Student: The target is a DUF982 domain-containing protein from Phyllobacterium: MDDLKFPNVPILGPRSGEHRLINSVNAALAFMLEHWLGETGPKRQIALDALESAIAGNVSAEDARTAFLYAADEAGILEPLDNRRAPA

The starting binder is a nanobody, numbered sequentially along its chain: QLQLVESGGGLVQAGGSLRLSCTASGSTLFMGWFRQGPGKEREFVASITLRDGRKYYADSVKGRFTISRDNAKNTLYLQMNSLKSEDTAVYYCAAIPSAGYIDAGFHWGKGTRVTVSS

Modelled complex:
Amino acid sequence: MDDLKFPNVPILGPRSGEHRLINSVNAALAFMLEHWLGETGPKRQIALDALESAIAGNVSAEDARTAFLYAADEAGILEPLDNRRAPA
Amino acid sequence: QLQLVESGGGLVQAGGSLRLSCTASGSTLFMGWFRQGPGKEREFVASITLRDGRKYYADSVKGRFTISRDNAKNTLYLQMNSLKSEDTAVYYCAAIPSAGYIDAGFHWGKGTRVTVSS
Repeated sequence: MDDLKFPNVPILGPRSGEHRLINSVNAALAFMLEHWLGETGPKRQIALDALESAIAGNVSAEDARTAFLYAADEAGILEPLDNRRAPA
Repeated sequence: QLQLVESGGGLVQAGGSLRLSCTASGSTLFMGWFRQGPGKEREFVASITLRDGRKYYADSVKGRFTISRDNAKNTLYLQMNSLKSEDTAVYYCAAIPSAGYIDAGFHWGKGTRVTVSS
């Protein structure tokens, strides 16, 4: 099973002032495993479980995305989901 | 740049055992096994995360297959017991490398063939 795509999730990246658009299960999982910047909390573990379960085929990519959103919000790194602000 | 080399496939009778190996050429965050049977899409078999050691198994292999890793050798293993004809497939090692959120997707090995005869 190839990488499962989902709509962009805008987050603060691992460096100050950096932002990223996470658009797949593998990208979300890789970010959490390597660059998790927020406090430990229950939504973090729920998101890890959901992303790994999506890879296993037991959870949809949409549900894994939702869990990741909640974890990113808990960690204080979720940016507004409406990305209508265009570059100049 | 990440390379994954599988080994250990072969022909085995139903009820028998095989052990697959996969050696990675670089740092990984996540490794797993997928398989593709004749006329089927590639399906998940088992995975392990390398920092936390969390393991997942497809329902079809739970209790029969065991995933493990030797960190010193950068090698992933799949111990396959009580093999059935439906386990016949090419088994692929998959990994998410360090910095994988930038270049999303799995890196894949070339596969090792497992044939289970009745």

How does it sit?

Tutor: All structures and binding outcomes here are predictions, with no measurements behind them. The binder lies mainly against helices. Its L29, F30, F44 and F106 cover a largely nonpolar surface including target L29, A30, L33 and I55. Binder R54 and Y56 meet target D49 and E52, while binder Y101 rests among target P14, R20, A27, A30, F31 and H35.

Student: Take binder mutations F30S and Y101F, where F30 touches target L29 and I55. True or false: predicted binding falls below that of the parent, our best design so far.

Tutor: True, by far, and no reliable pose emerges. Losing the F30 ring or the Y101 hydroxyl could be responsible.

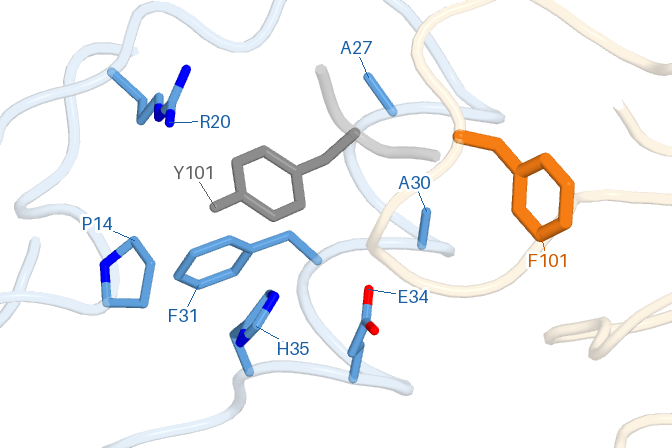
Y101F overlaid on the parent's pose near target R20, F31 and H35, with the old side chain gray, the new orange and target residues blue. The close-ups each come from a single predicted structure, whose polar contacts are dashed; the text goes by what most predictions agree on, which may be fewer bonds.

Student: Binder L29 touches target A30, L33 and E34, binder L50 has no steady contact, and G105's backbone hydrogen-bonds to target D3. Do L29I, L50I and G105K strengthen or weaken the complex?

Tutor: They strengthen the modelled complex, making this the parent. I29 keeps the same partners, I50 has none, and K105 grazes target N26. Binder R54 gains target L48, and Y101 hydrogen-bonds to target R20 while leaving P14 and A27. No single mutation can be credited.

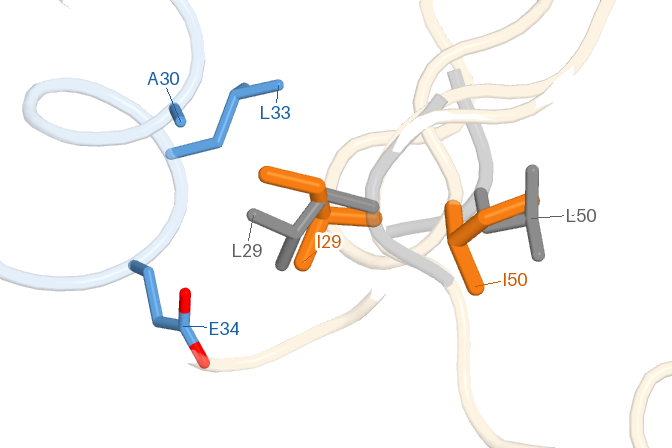
L29I and L50I, with target A30, L33 and E34.

Student: Besides that bond, Y101 lies against target R20, A30, F31 and H35. Does Y101N impair binding?

Tutor: Yes, predicted binding is impaired. N101 holds no steady contact, probably being too short to fill the ring's place.

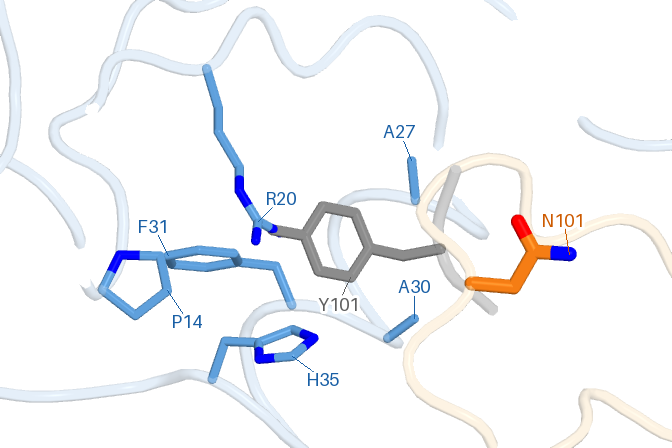
Y101N, with target R20, A30, F31 and H35.

Student: R54 forms salt bridges with target D49 and E52, A99's backbone bonds to target E34, and F106 touches target N26 and I55. After R54L, A99W and F106Y, does the binder attach better?

Tutor: No, it is predicted to attach far less well, with no dependable pose. Lost charge pairing or added bulk may contribute.

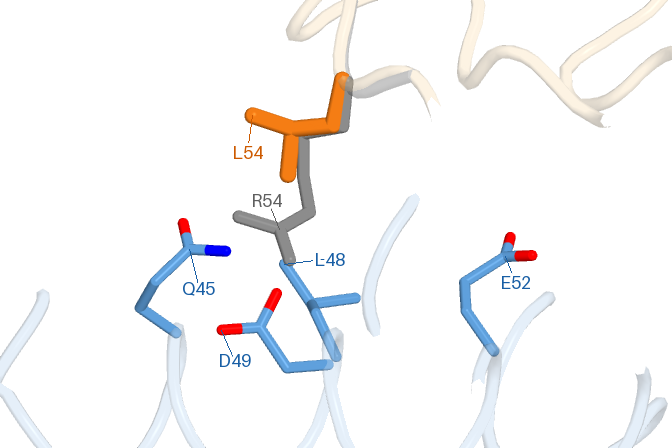
R54L, with target Q45, L48, D49 and E52.

Student: I96 rests against target N26. What consequence does I96Q have?

Tutor: Computed binding becomes much weaker, and the binder's placement is uncertain. The position seems to need isoleucine's compact, nonpolar shape despite its polar neighbour.

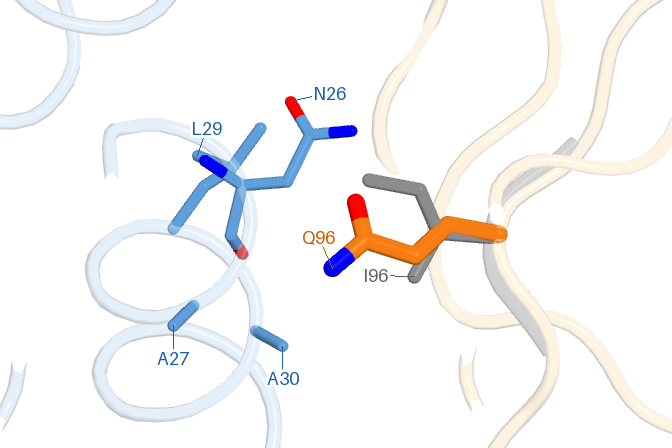
I96Q overlaid on the parent's pose, with target N26, A27, L29 and A30.

Student: Y56 lies against target E52, S53 and A56, hydrogen-bonding to S53 and N58. True or false: with Y56P, the binder no longer binds as well as the parent.

Tutor: True, predicted binding is far weaker. P56 only brushes target E52, and binder R54 loses target Q45 and L48, though binder R51 gains target L33. Proline removes the aromatic ring and hydroxyl, and may also strain the backbone.

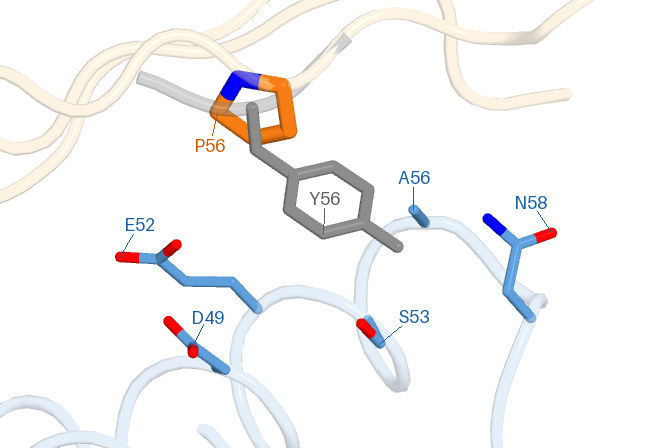
Y56P, with target E52, S53, A56 and N58.

Student: A99 bonds to target E34, which G100 grazes, and F106 contacts target N26 and I55. Do A99R, G100K and F106S strengthen or weaken the complex?

Tutor: They greatly weaken the modelled complex, and the pose shifts. Neither new positive side chain finds a steady partner. S106 hydrogen-bonds to target N26 but loses I55, plausibly a poor trade.

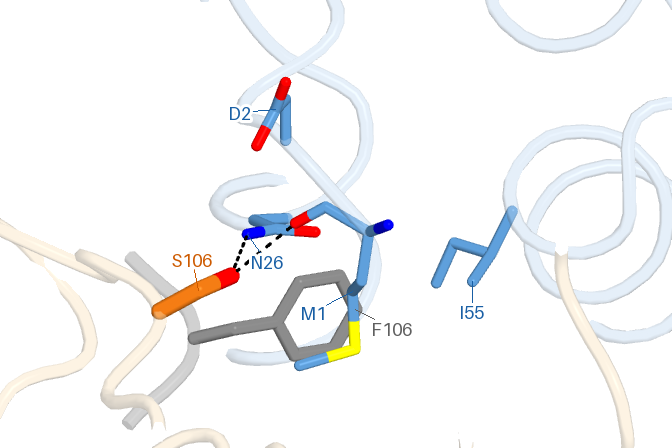
F106S, with target N26 and I55.

Student: R54 pairs with target D49 and E52, and Y56 bonds to target S53 and N58. Do R54Y and Y56N impair binding?

Tutor: Yes, predicted binding suffers. Y54 hydrogen-bonds to target D49 and touches E52, which binder N56 scarcely reaches. These contacts apparently cannot replace the salt bridges and the Y56 ring.

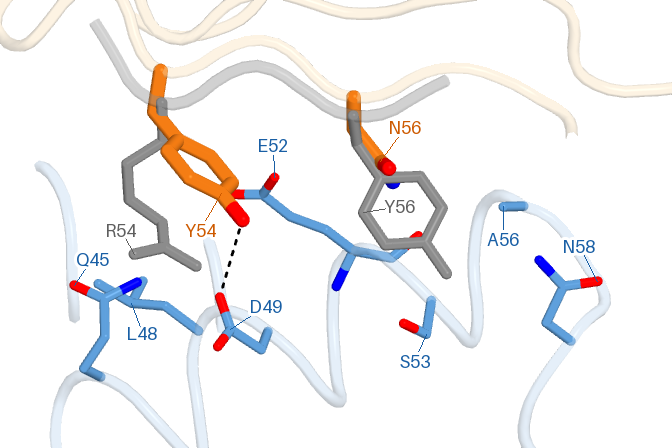
R54Y and Y56N, with target D49, E52, S53 and N58.

Student: I50 has no steady partner, Y101 sits by target R20 and F31, and A104 touches target N26 and A27, its backbone bonding to N26. After I50N, Y101I and A104D, is attachment better?

Tutor: No, it is expected to be far worse, with no trustworthy pose. Losing the ring, putting charge against the target or disturbing the binder's fold could each contribute.

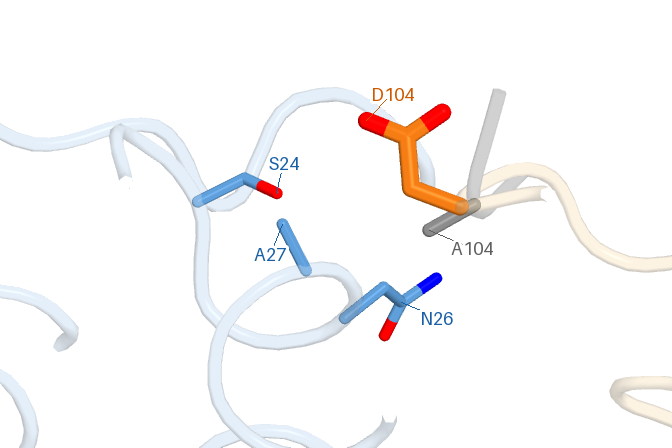
A104D, with target S24, N26 and A27.

Student: Binder R51 lies near the like-charged target R44, while binder R54 and Y56 hold the patch around target E52. What follows from R51M, R54V and Y56N?

Tutor: Computed binding becomes weaker. M51 just brushes target L33, and V54 and N56 hardly reach target E52. Any relief from repulsion seems outweighed by the lost contacts.

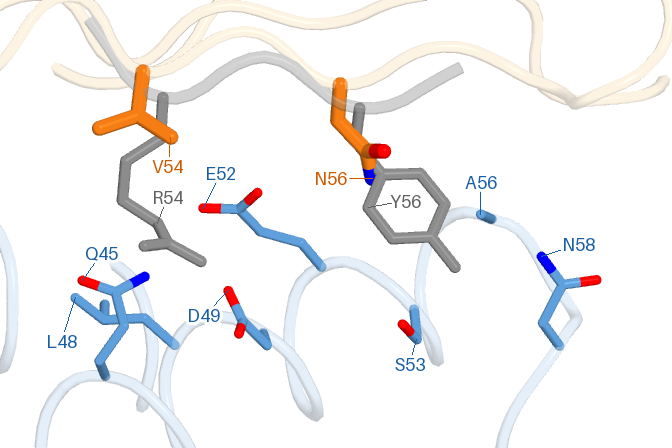
Y56N and R54V, with target D49, E52, S53 and N58.

Student: F106 leans on target N26 and I55. True or false: with F106T alone, the design binds less well than the parent.

Tutor: True, far less well in the prediction. T106 hydrogen-bonds to target N26 but loses I55, and binder R54 loses its contact with target L48 and salt bridge to E52. The ring may help seat the whole binder.

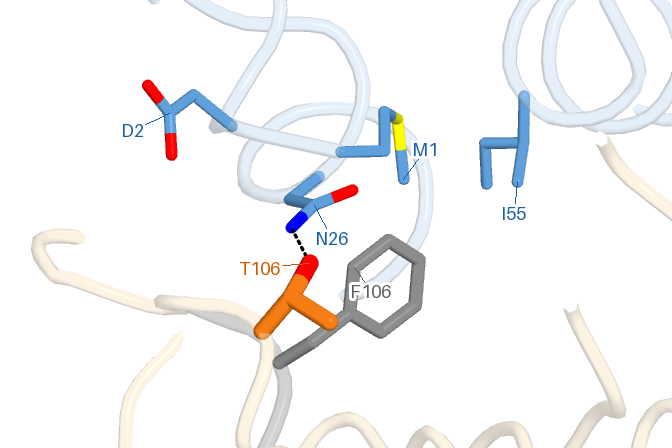
F106T, with target N26 and I55.

Student: Y101L and F106T replace the rings facing target F31 and I55, respectively. Is the complex stronger or weaker?

Tutor: It is predicted to be much weaker, without a convincing pose. F106T is already very costly, so this says little about leucine.

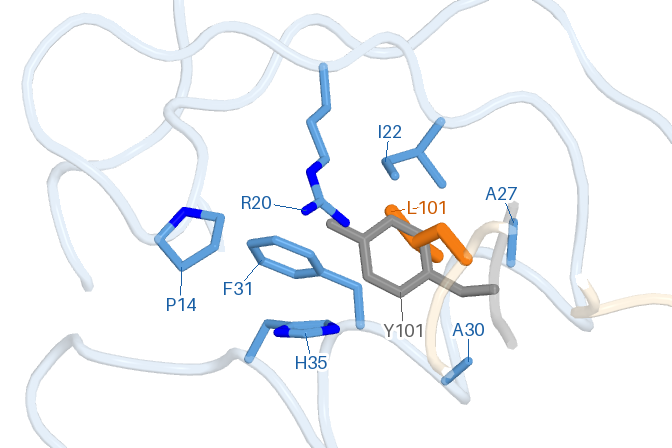
Y101L, with target R20, A30, F31 and H35.

Student: Binder D52 grazes target L33, R44 and L48, while A104 and F106 share target N26. Do D52S, A104V and F106P impair binding?

Tutor: Yes, predicted binding is severely impaired, and the contacts are uncertain. Losing F106 is a likely cause, though valine might also crowd the interface.

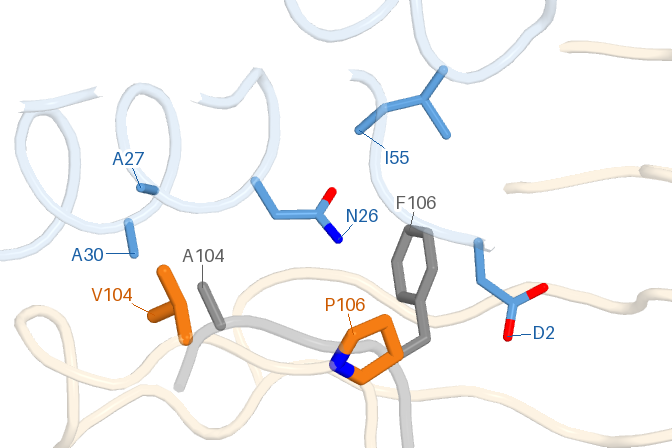
A104V and F106P, with target N26, A27 and I55.

Student: R54 bridges to target D49 and E52, Y56 bonds to target S53 and N58, and Y101 to target R20. After R54S, Y56R and Y101H, does the binder attach better?

Tutor: No, it is expected to attach less well. R56 takes over the salt bridges to target D49 and E52, but S54 only skims E52 and H101 has no lasting partner. Relocating the charge apparently cannot make up for losing both tyrosines.

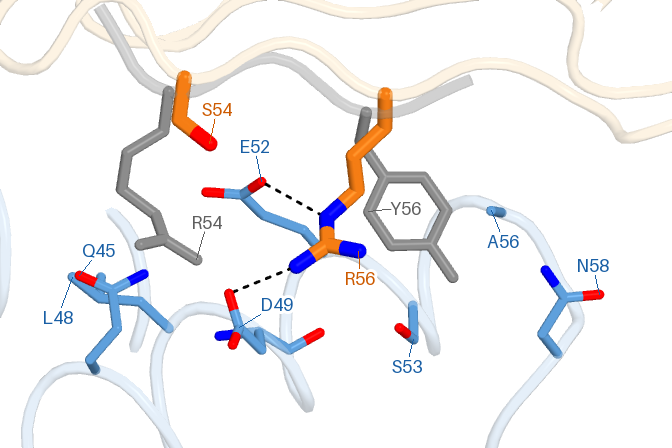
Y56R and R54S, with target D49, E52, S53 and N58.

Student: Back to D52, with its light touch on target L33, R44 and L48. What consequence does D52S alone have?

Tutor: Essentially none; predicted binding is about the same, and the parent stays. S52 has no steady contact. The aspartate seems to add little, which points to A104V, F106P or both in the earlier design containing D52S.

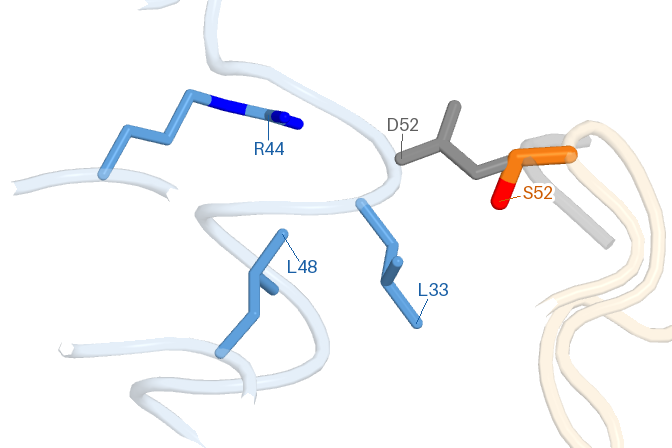
D52S, with target L33, R44 and L48.

Student: Binder F30 meets target L29 and I55, binder T49 meets target L33, and I96 meets target N26. True or false: with F30M, T49F and I96F, binding falls below the parent's.

Tutor: True, computed binding is far weaker, and the pose is unresolved. The new rings may be too bulky, or methionine may replace F30 poorly.

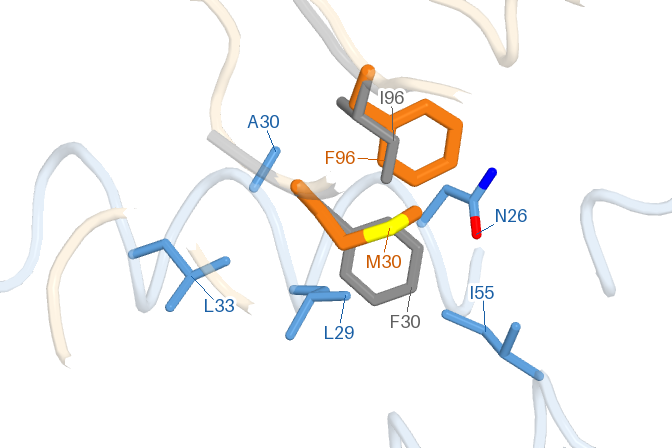
I96F and F30M overlaid on the parent's pose, with target N26, L29 and I55.

Student: I96 and F106 both rest against target N26, and F106 also reaches target I55. Do I96W and F106R strengthen or weaken the complex?

Tutor: They sharply weaken the modelled complex, leaving no credible pose. Tryptophan may overfill the space, while arginine would bring charge to a nonpolar contact.

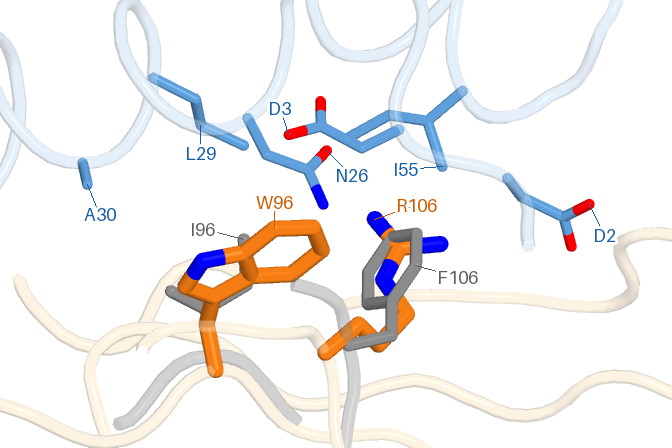
I96W and F106R overlaid on the parent's pose, with target N26, L29 and I55.

Student: A99 hydrogen-bonds to target E34 through its backbone. Does A99G impair binding?

Tutor: No, it improves predicted binding, and this design becomes the parent. G99 keeps the same bond, so the contacts do not explain the gain. Glycine might let the loop settle more comfortably.

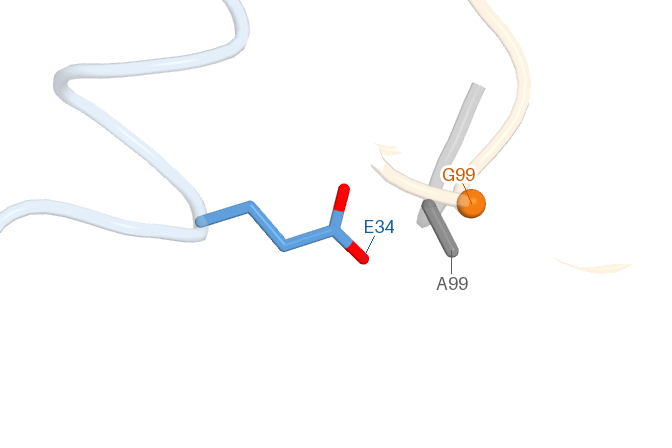
A99G, with target E34.

Student: F30 lies against target L29 and I55, and G100 skims target E34. After F30Y and G100N, does the binder attach better?

Tutor: Yes, it is predicted to attach better, and both mutations are kept. Y30 retains both partners and N100 still only grazes target E34, so the contacts reveal neither the reason nor which mutation helps.

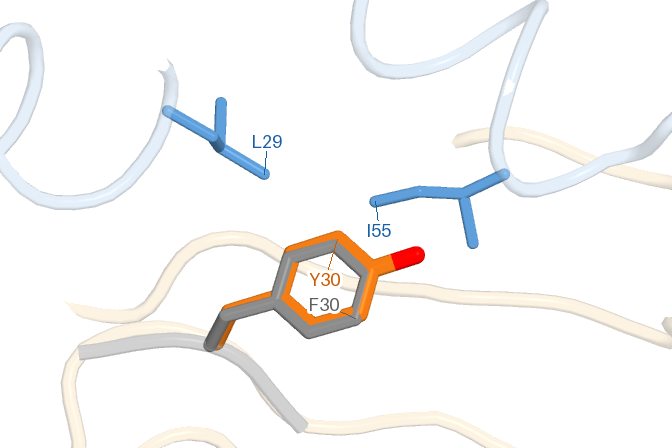
F30Y, with target L29 and I55.

Student: Which design is best overall?

Tutor: That one, predicted to bind far better than the start, with a confidently modelled interface. It carries L29I, F30Y, L50I, A99G, G100N and G105K: QLQLVESGGGLVQAGGSLRLSCTASGSTIYMGWFRQGPGKEREFVASITIRDGRKYYADSVKGRFTISRDNAKNTLYLQMNSLKSEDTAVYYCAAIPSGNYIDAKFHWGKGTRVTVSS

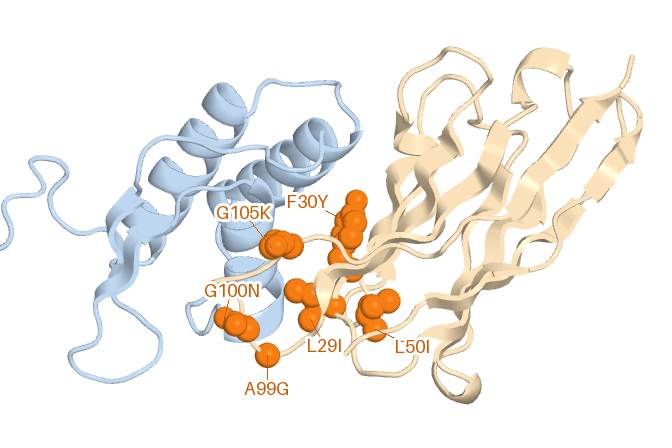
The final complex, with the target pale blue, the binder pale orange and side chains that differ from the start as orange spheres.

Student: What does this target want from a binder?

Tutor: The predictions favor covering target L29, A30, L33 and I55 with nonpolar surface: an aliphatic side chain at binder position 29, an aromatic ring at 30, and phenylalanine at 44 and 106. Binder I96 and a small residue at 104 fit against target N26. Arginine at binder 54 suits the acidic target D49 and E52, while tyrosines at 56 and 101 supply broad contacts near target S53 and F31, respectively. Glycine is favored at 99, where the backbone bonds to target E34.

They argue against trading the rings at 101 and 106 for small polar side chains, or placing glutamine at 96 or proline at 56. Replacing R54 or enlarging 96, 99 or 104 also looks unfavorable, though that evidence comes mostly from combined mutations.